Designing a nanobody against a PilT domain protein

A lone lysine sits on a loop beside a patch of mostly hydrophobic helical residues. That is our site, on a PilT protein domain protein from Sphingobacteriaceae, and our binder is a nanobody. Every structure here is modelled, so every effect on binding is a prediction rather than a measurement.

The target sequence: MDSKVFLDANFLLDFLLKRKGYDIAFQLLSLAQKRKIKAFTNPSIIQTISFYLQKNFDPTISKVLLLELLKILTIVETDQETILNALNSPIKDIEDAIHYYTVLKHQLDYLITNDIDFLKLDSSLISIKTPTDFLKLFQD

The starting nanobody: EVQLVESGGGLVQAGGSLGLSCSASGLTLAASDSGWYRQAPGKQREFVARITIFGDTDYADTVKGRFTISRDNAKNTVYLQMNSLKPEDTAVYYCSSGIFFSSDYWGQGTLVTVSS

A model of the two together, with the target as the first chain:
Amino acid sequence: MDSKVFLDANFLLDFLLKRKGYDIAFQLLSLAQKRKIKAFTNPSIIQTISFYLQKNFDPTISKVLLLELLKILTIVETDQETILNALNSPIKDIEDAIHYYTVLKHQLDYLITNDIDFLKLDSSLISIKTPTDFLKLFQD
Amino acid sequence: EVQLVESGGGLVQAGGSLGLSCSASGLTLAASDSGWYRQAPGKQREFVARITIFGDTDYADTVKGRFTISRDNAKNTVYLQMNSLKPEDTAVYYCSSGIFFSSDYWGQGTLVTVSS
């Protein structure tokens, strides 16, 4: 039962910066730490969260946080074919499209978001859930 | 490998003061949430104090105003300054720390004995 889950920047920032949504993000990442799920992100999200981390911490501390995070997360790459497929899709938000097609390329099971428009793309191909709704799947 | 080593425990008279240290290796305390817990003989381990990565502190009601947690990032050390000690403060004191999960690592403890 190793659900493969893609995590976006807002989710990870809620966790890293103890923002609103921290408690839910903590529970989900605790599942990943315990190897109950496999959690993924991509290099562009690492760049995004690094920018916001450095508003709070110097680069040395920011690197420590990112290195520790990558003990929990695995990076998936986005190649040119995936980007071209995303740009040719009907998904309006380019970043969401790229994340959607990255998830498809790597055969991940879930994409986690609070974005209402992105949630409408939920399907049998990719389950798109809020963090709260995803956690309900791991109830006893 | 992560190690947390407490020091500074000992025998002290009631009303006295004692400073505890917790030195870390393999873990950056400036990026960590850290805390102190204590366990008296025959009792459950109880929360004493914590400090977050952002420097926010919290204390058990039984120690508020008497104990102060602090962190020196350059020395990679967290401290517990204990003032106005009471016999009820007699316990083994443990530090804990973790970057994301604060109970990830624990020290072996340092004994504090407060005589009346």

We number residues sequentially along each chain, without an antibody scheme. Replacements are always in the binder, whose recognition loops are CDR1, CDR2 and CDR3. Each design is built from, and compared with, the best design so far.

1. We begin with D33N in CDR1, where the aspartate forms a salt bridge with that lysine, target K18. The replacement is predicted to weaken binding greatly, so we keep the starting design. The model no longer places the nanobody reliably. Asparagine has a similar shape but no charge, which suggests that the ion pair anchors this complex.

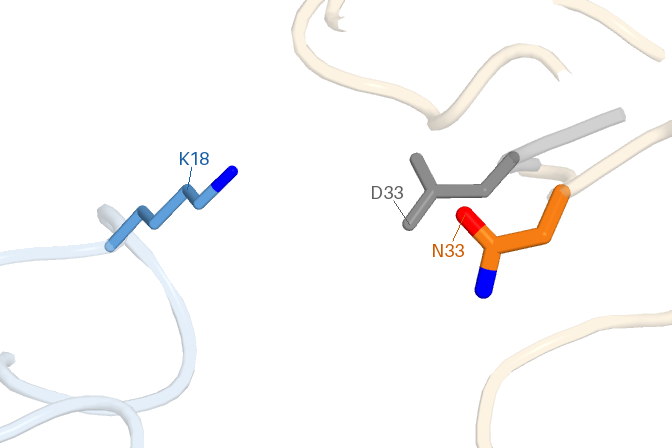
D33N beside target K18, with the old side chain in gray, the new one in orange and the target in blue. The close-ups each come from a single predicted structure, whose polar contacts are dashed; the text follows the consensus of the predictions, so the two can differ.

2. Next comes I53L + D104S. In CDR2, I53 rests against target F57 and L65, while D104 in CDR3 only grazes target Q33. The pair outperforms the start in silico, and we carry both forward. L53 keeps the same partners, and S104 has no lasting contact. Leucine may fit the hydrophobic surface better, or shedding a charge may help; we cannot separate the two.

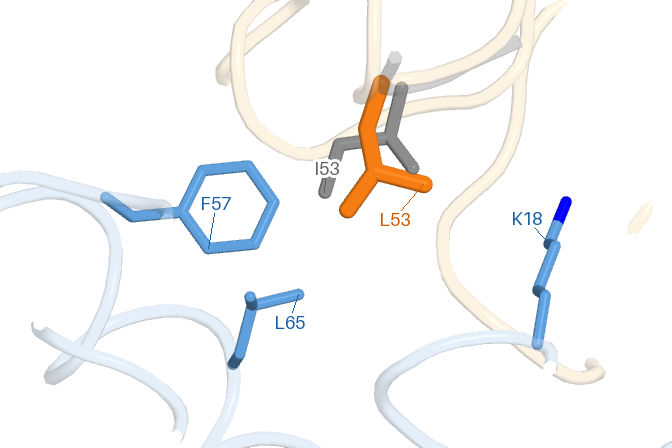
I53L with target K18, F57 and L65.

3. A30G removes a methyl group from a CDR1 residue that leans on target I61. The modelled interaction gets stronger, making this the best design so far. Glycine only brushes I61, so the contacts do not explain the gain. Perhaps its freer backbone lets the loop settle more comfortably.

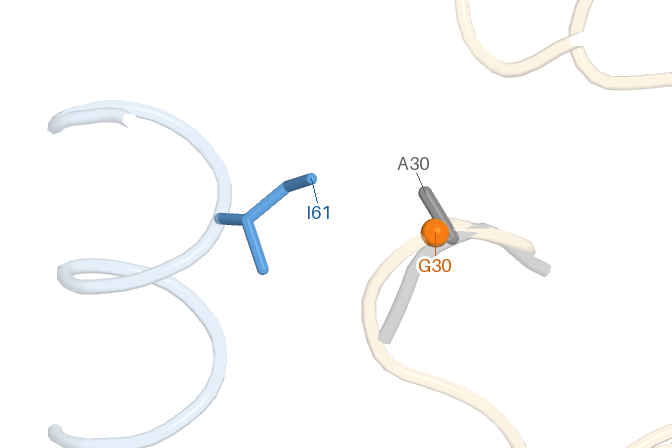
A30G next to target I61.

4. D56E lengthens an acidic CDR2 side chain that has no stable contact with the target. Predicted binding is essentially unchanged, and we keep aspartate. Glutamate finds no steady partner either, which probably explains why the extra length matters so little.

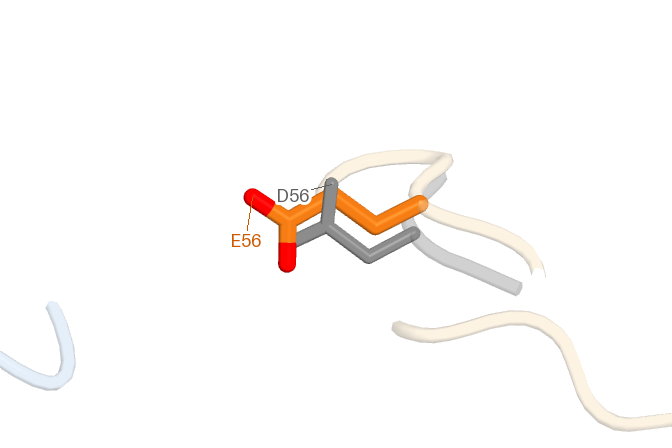
D56E, with no target residue near enough to draw.

5. Now consider A31V in CDR1, where alanine nestles against target V64 and L65. This design underperforms by a wide margin in silico, so alanine stays. There is no dependable bound arrangement to inspect, but a branched side chain may be too bulky this close to the helix.

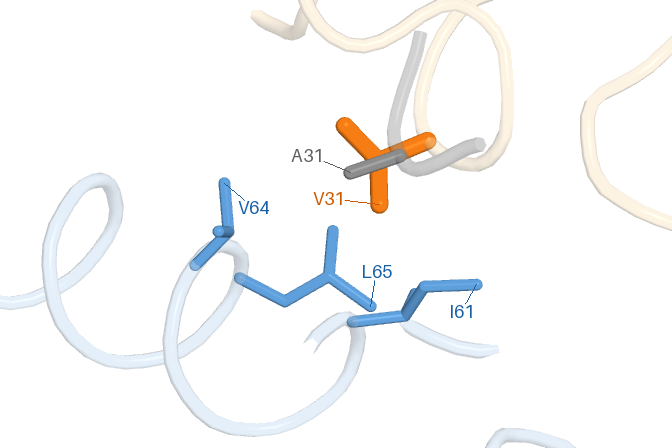
A31V with target I61, V64 and L65.

6. L53Q + I99V alters two loops: L53 lies on target F57 and L65, and I99 in CDR3 lies on target E68. The combination is predicted to weaken binding, and we drop it. Q53 keeps F57 and gains a hydrogen bond to target K18, but loses L65; V99 still reaches E68. Trading hydrophobic contact for a polar one may be the cost, although the smaller valine could contribute.

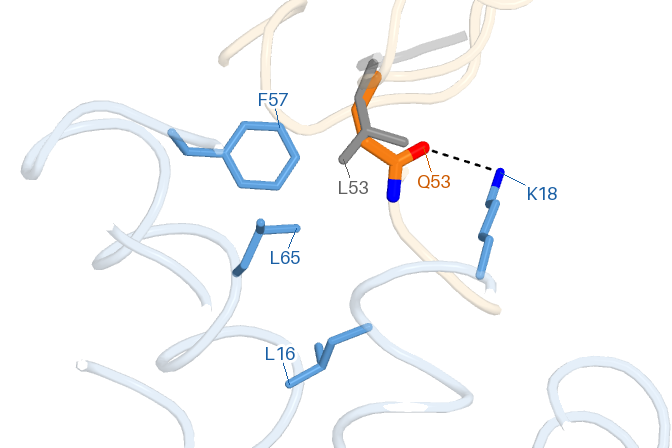
L53Q among target L16, K18, F57 and L65.

7. F54W enlarges a CDR2 ring that touches target L17, K18 and F57. The modelled interaction gets stronger, and tryptophan joins the best design so far. W54 leaves F57, lies against target L16, L17, K18 and Y22, and hydrogen bonds to the backbone of L16. Its broader ring and its NH donor plausibly help, but the surroundings shift too. Binder framework residue N73 now meets target I61, and the salt bridge to K18 passes from binder D33 to binder D56.

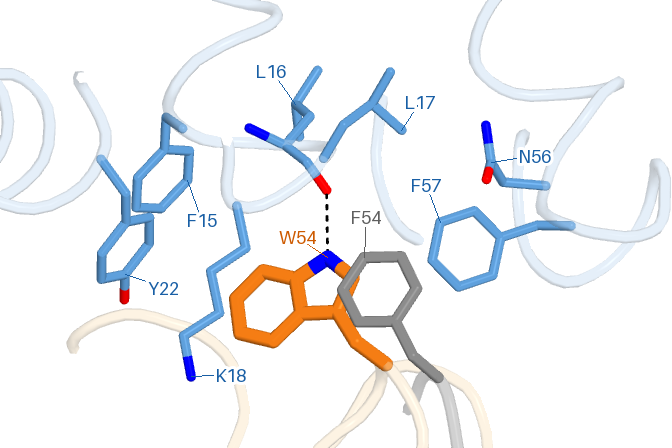
F54W with nearby target residues, including L16, L17, K18, Y22 and F57.

8. F100E puts a charge into CDR3, where phenylalanine sits among target F15, L16, L65, E68 and L69. The design underperforms in silico and is set aside. E100 retains only F15 from that group and hydrogen bonds to target Y22, while binder S102 gains a hydrogen bond to target E68. These bonds apparently cannot repay the loss of a ring from a largely oily pocket.

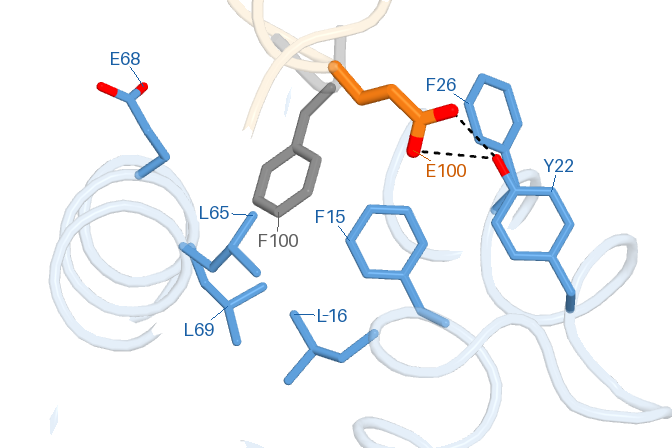
F100E with target F15, L16, Y22, F26, L65, E68 and L69.

9. With L53W, a large aromatic side chain takes the place of the leucine on target F57 and L65. This is predicted to weaken binding, so leucine remains. W53 keeps both partners and adds target L16, including a hydrogen bond to its backbone. The contacts alone do not account for the loss; fitting in so large a ring may strain the loop.

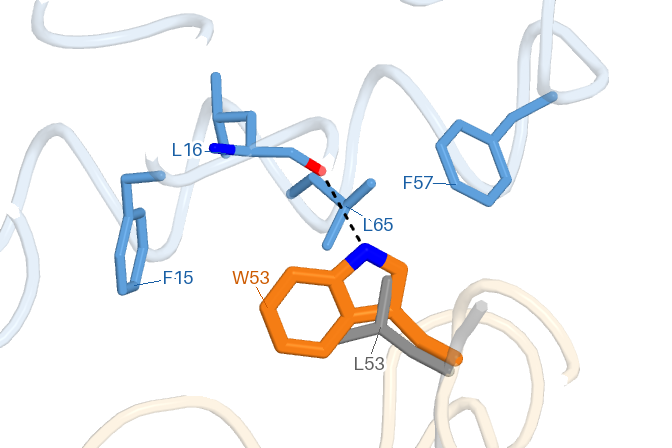
L53W beside target F15, L16, F57 and L65.

10. In T28V + D56E, we change a CDR1 threonine touching target V64 and the aspartate now paired with target K18. The modelled interaction holds about level, and neither replacement is kept. V28 still meets V64, and E56 preserves the salt bridge while also lying against the lysine. Each new residue seems to do the old one's job.

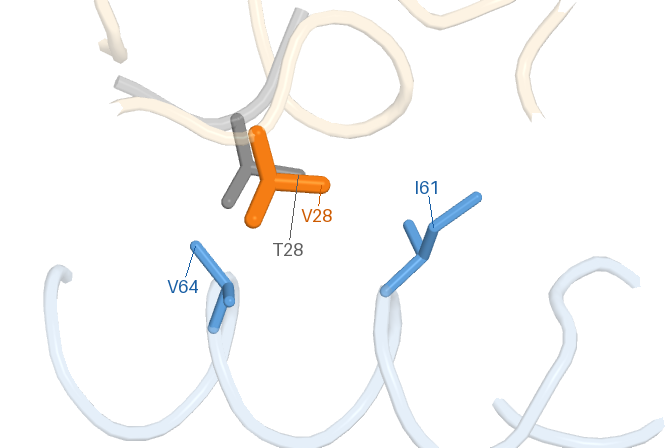
T28V near target I61 and V64.

11. Take W54P + F100Y. W54 covers target L16, L17, K18 and Y22, and F100 occupies the pocket of target F15, L16, L65, E68 and L69. The modelled interaction gets far weaker, and we discard the pair. No trustworthy placement of the nanobody emerges. Proline removes the indole and restricts the backbone, while tyrosine may bring a hydroxyl into oily surroundings. Either or both could be responsible.

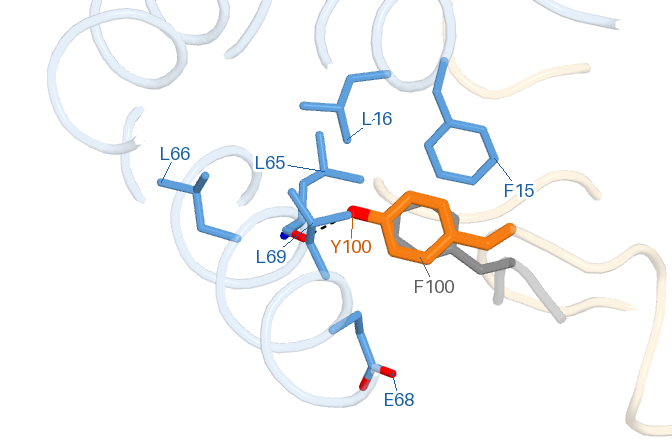
F100Y with target F15, L16, L65, L66, E68 and L69.

12. We return to D33N, now in a design where D33 has no regular partner on the target. Predicted binding hardly moves, and the best design so far stands. N33 makes no steady contact either. Compare this with design 1: the same replacement is probably tolerated now because binder D56 has taken over the salt bridge to target K18.

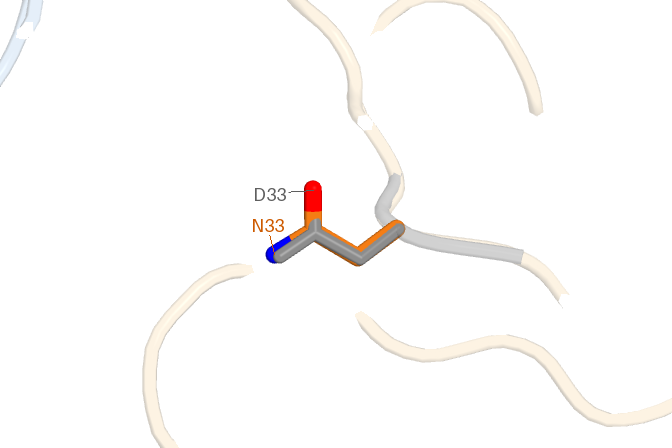
D33N, with no target residue within drawing distance.

13. We also revisit A31V, with alanine still against target V64 and L65. It is predicted to weaken binding sharply, and we leave it behind. This time we can inspect the contacts. Valine touches target I61, V64 and L65, but binder L53 loses target L65, and binder W54 no longer nestles against target L16 and L17. Extra bulk in CDR1 seems to lever CDR2 out of position.

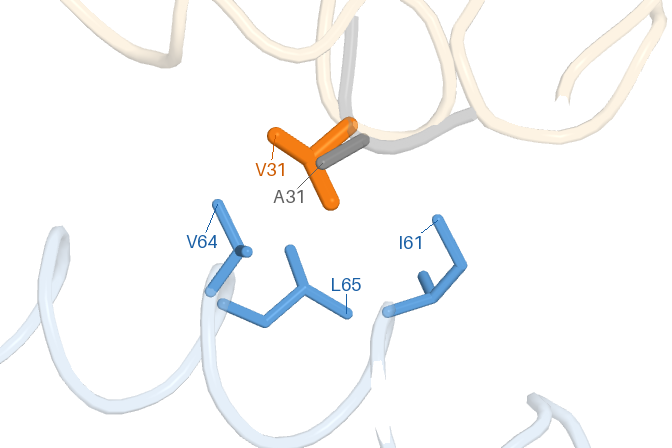
A31V alongside target I61, V64 and L65.

14. W54L exchanges the ring that spans target L16, L17, K18 and Y22 for an aliphatic side chain. The design performs about equally in silico, and we stay with tryptophan. L54 lacks the backbone hydrogen bond and touches target L17, K18, N56 and F57. Binder T52 and L53 also reach K18, whose salt bridge returns from binder D56 to D33. This alternative arrangement around the lysine may compensate for the missing ring.

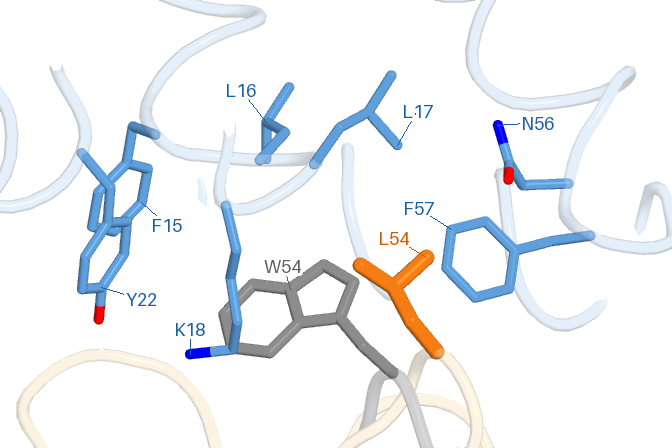
W54L among target residues including L16, L17, K18, Y22, N56 and F57.

15. L53I + F100V changes the leucine on target F57 and L65 and the phenylalanine among target F15, L16, L65, E68 and L69. The pair underperforms in silico and is not adopted. I53 keeps its partners, but V100 reaches only target F15 and F26, and binder T28 loses target V64. An underfilled pocket is a likely cause, though returning to isoleucine may also cost something.

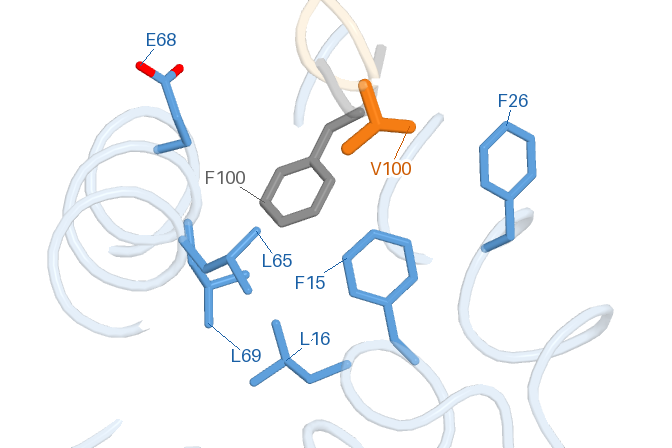
F100V with target F15, L16, F26, L65, E68 and L69.

16. F100P changes that same pocket residue on its own. The modelled interaction gets weaker, so phenylalanine stays. Proline touches only target F15. Binder S102 gains a hydrogen bond to target E68, while binder W54 loses target L17. As with glutamate and valine, the side chain seems unable to cover the surface that the ring does.

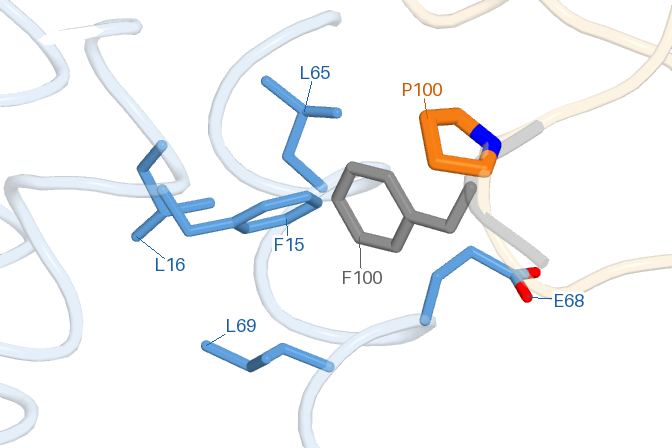
F100P beside target F15, L16, L65, E68 and L69.

17. In T28R + F101P, the threonine touches target V64, and the CDR3 phenylalanine spreads across target F15, F26, L29, S30, Q33 and I72. The design underperforms severely in silico, and neither replacement is retained. The model cannot settle on a bound position. Losing that broad aromatic contact is a plausible cause, but so is a stiffened loop or a long, charged arginine beside V64.

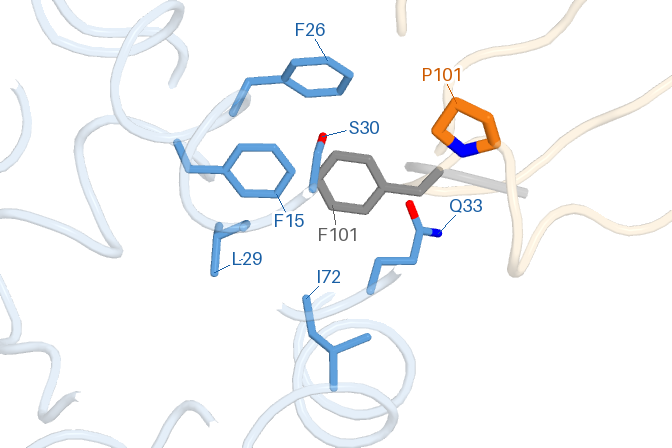
F101P with target F15, F26, L29, S30, Q33 and I72.

The best design overall is design 7, carrying A30G + I53L + F54W + D104S. It far outperforms the start in silico, although confidence in its predicted interface is only moderate.

Its sequence: EVQLVESGGGLVQAGGSLGLSCSASGLTLGASDSGWYRQAPGKQREFVARITLWGDTDYADTVKGRFTISRDNAKNTVYLQMNSLKPEDTAVYYCSSGIFFSSSYWGQGTLVTVSS

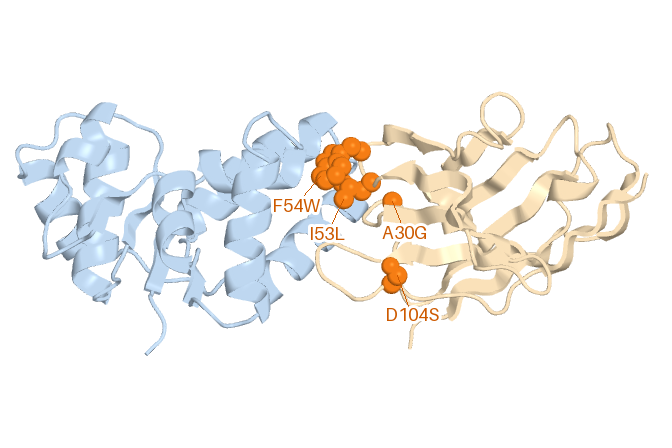
The whole final complex, with the target pale blue, the binder pale orange and the side chains that differ from the start as orange spheres.

So what does this target want? The predictions favor hydrophobic coverage of its helices, together with an acidic partner for its K18. That partner can be binder D33 or D56, and it shifts with the residue at position 54, so check which one holds the salt bridge before removing a charge.

In the binder's CDR3, they favor keeping F100 in the pocket around target L16 and L69, and F101 on the patch around target F26 and I72, although F101 is never changed alone. In CDR2, they favor a medium hydrophobic side chain at 53, with leucine in the best design, and tryptophan or leucine at 54. CDR1 does best with small residues, glycine at 30 and alanine at 31.

They argue against extra bulk at binder positions 31 and 53, against giving up the ring at 100 and, more tentatively, against proline at 54 or 101. Above all, they favor a good overall fit, since a new hydrogen bond or an extra contact can accompany weaker predicted binding.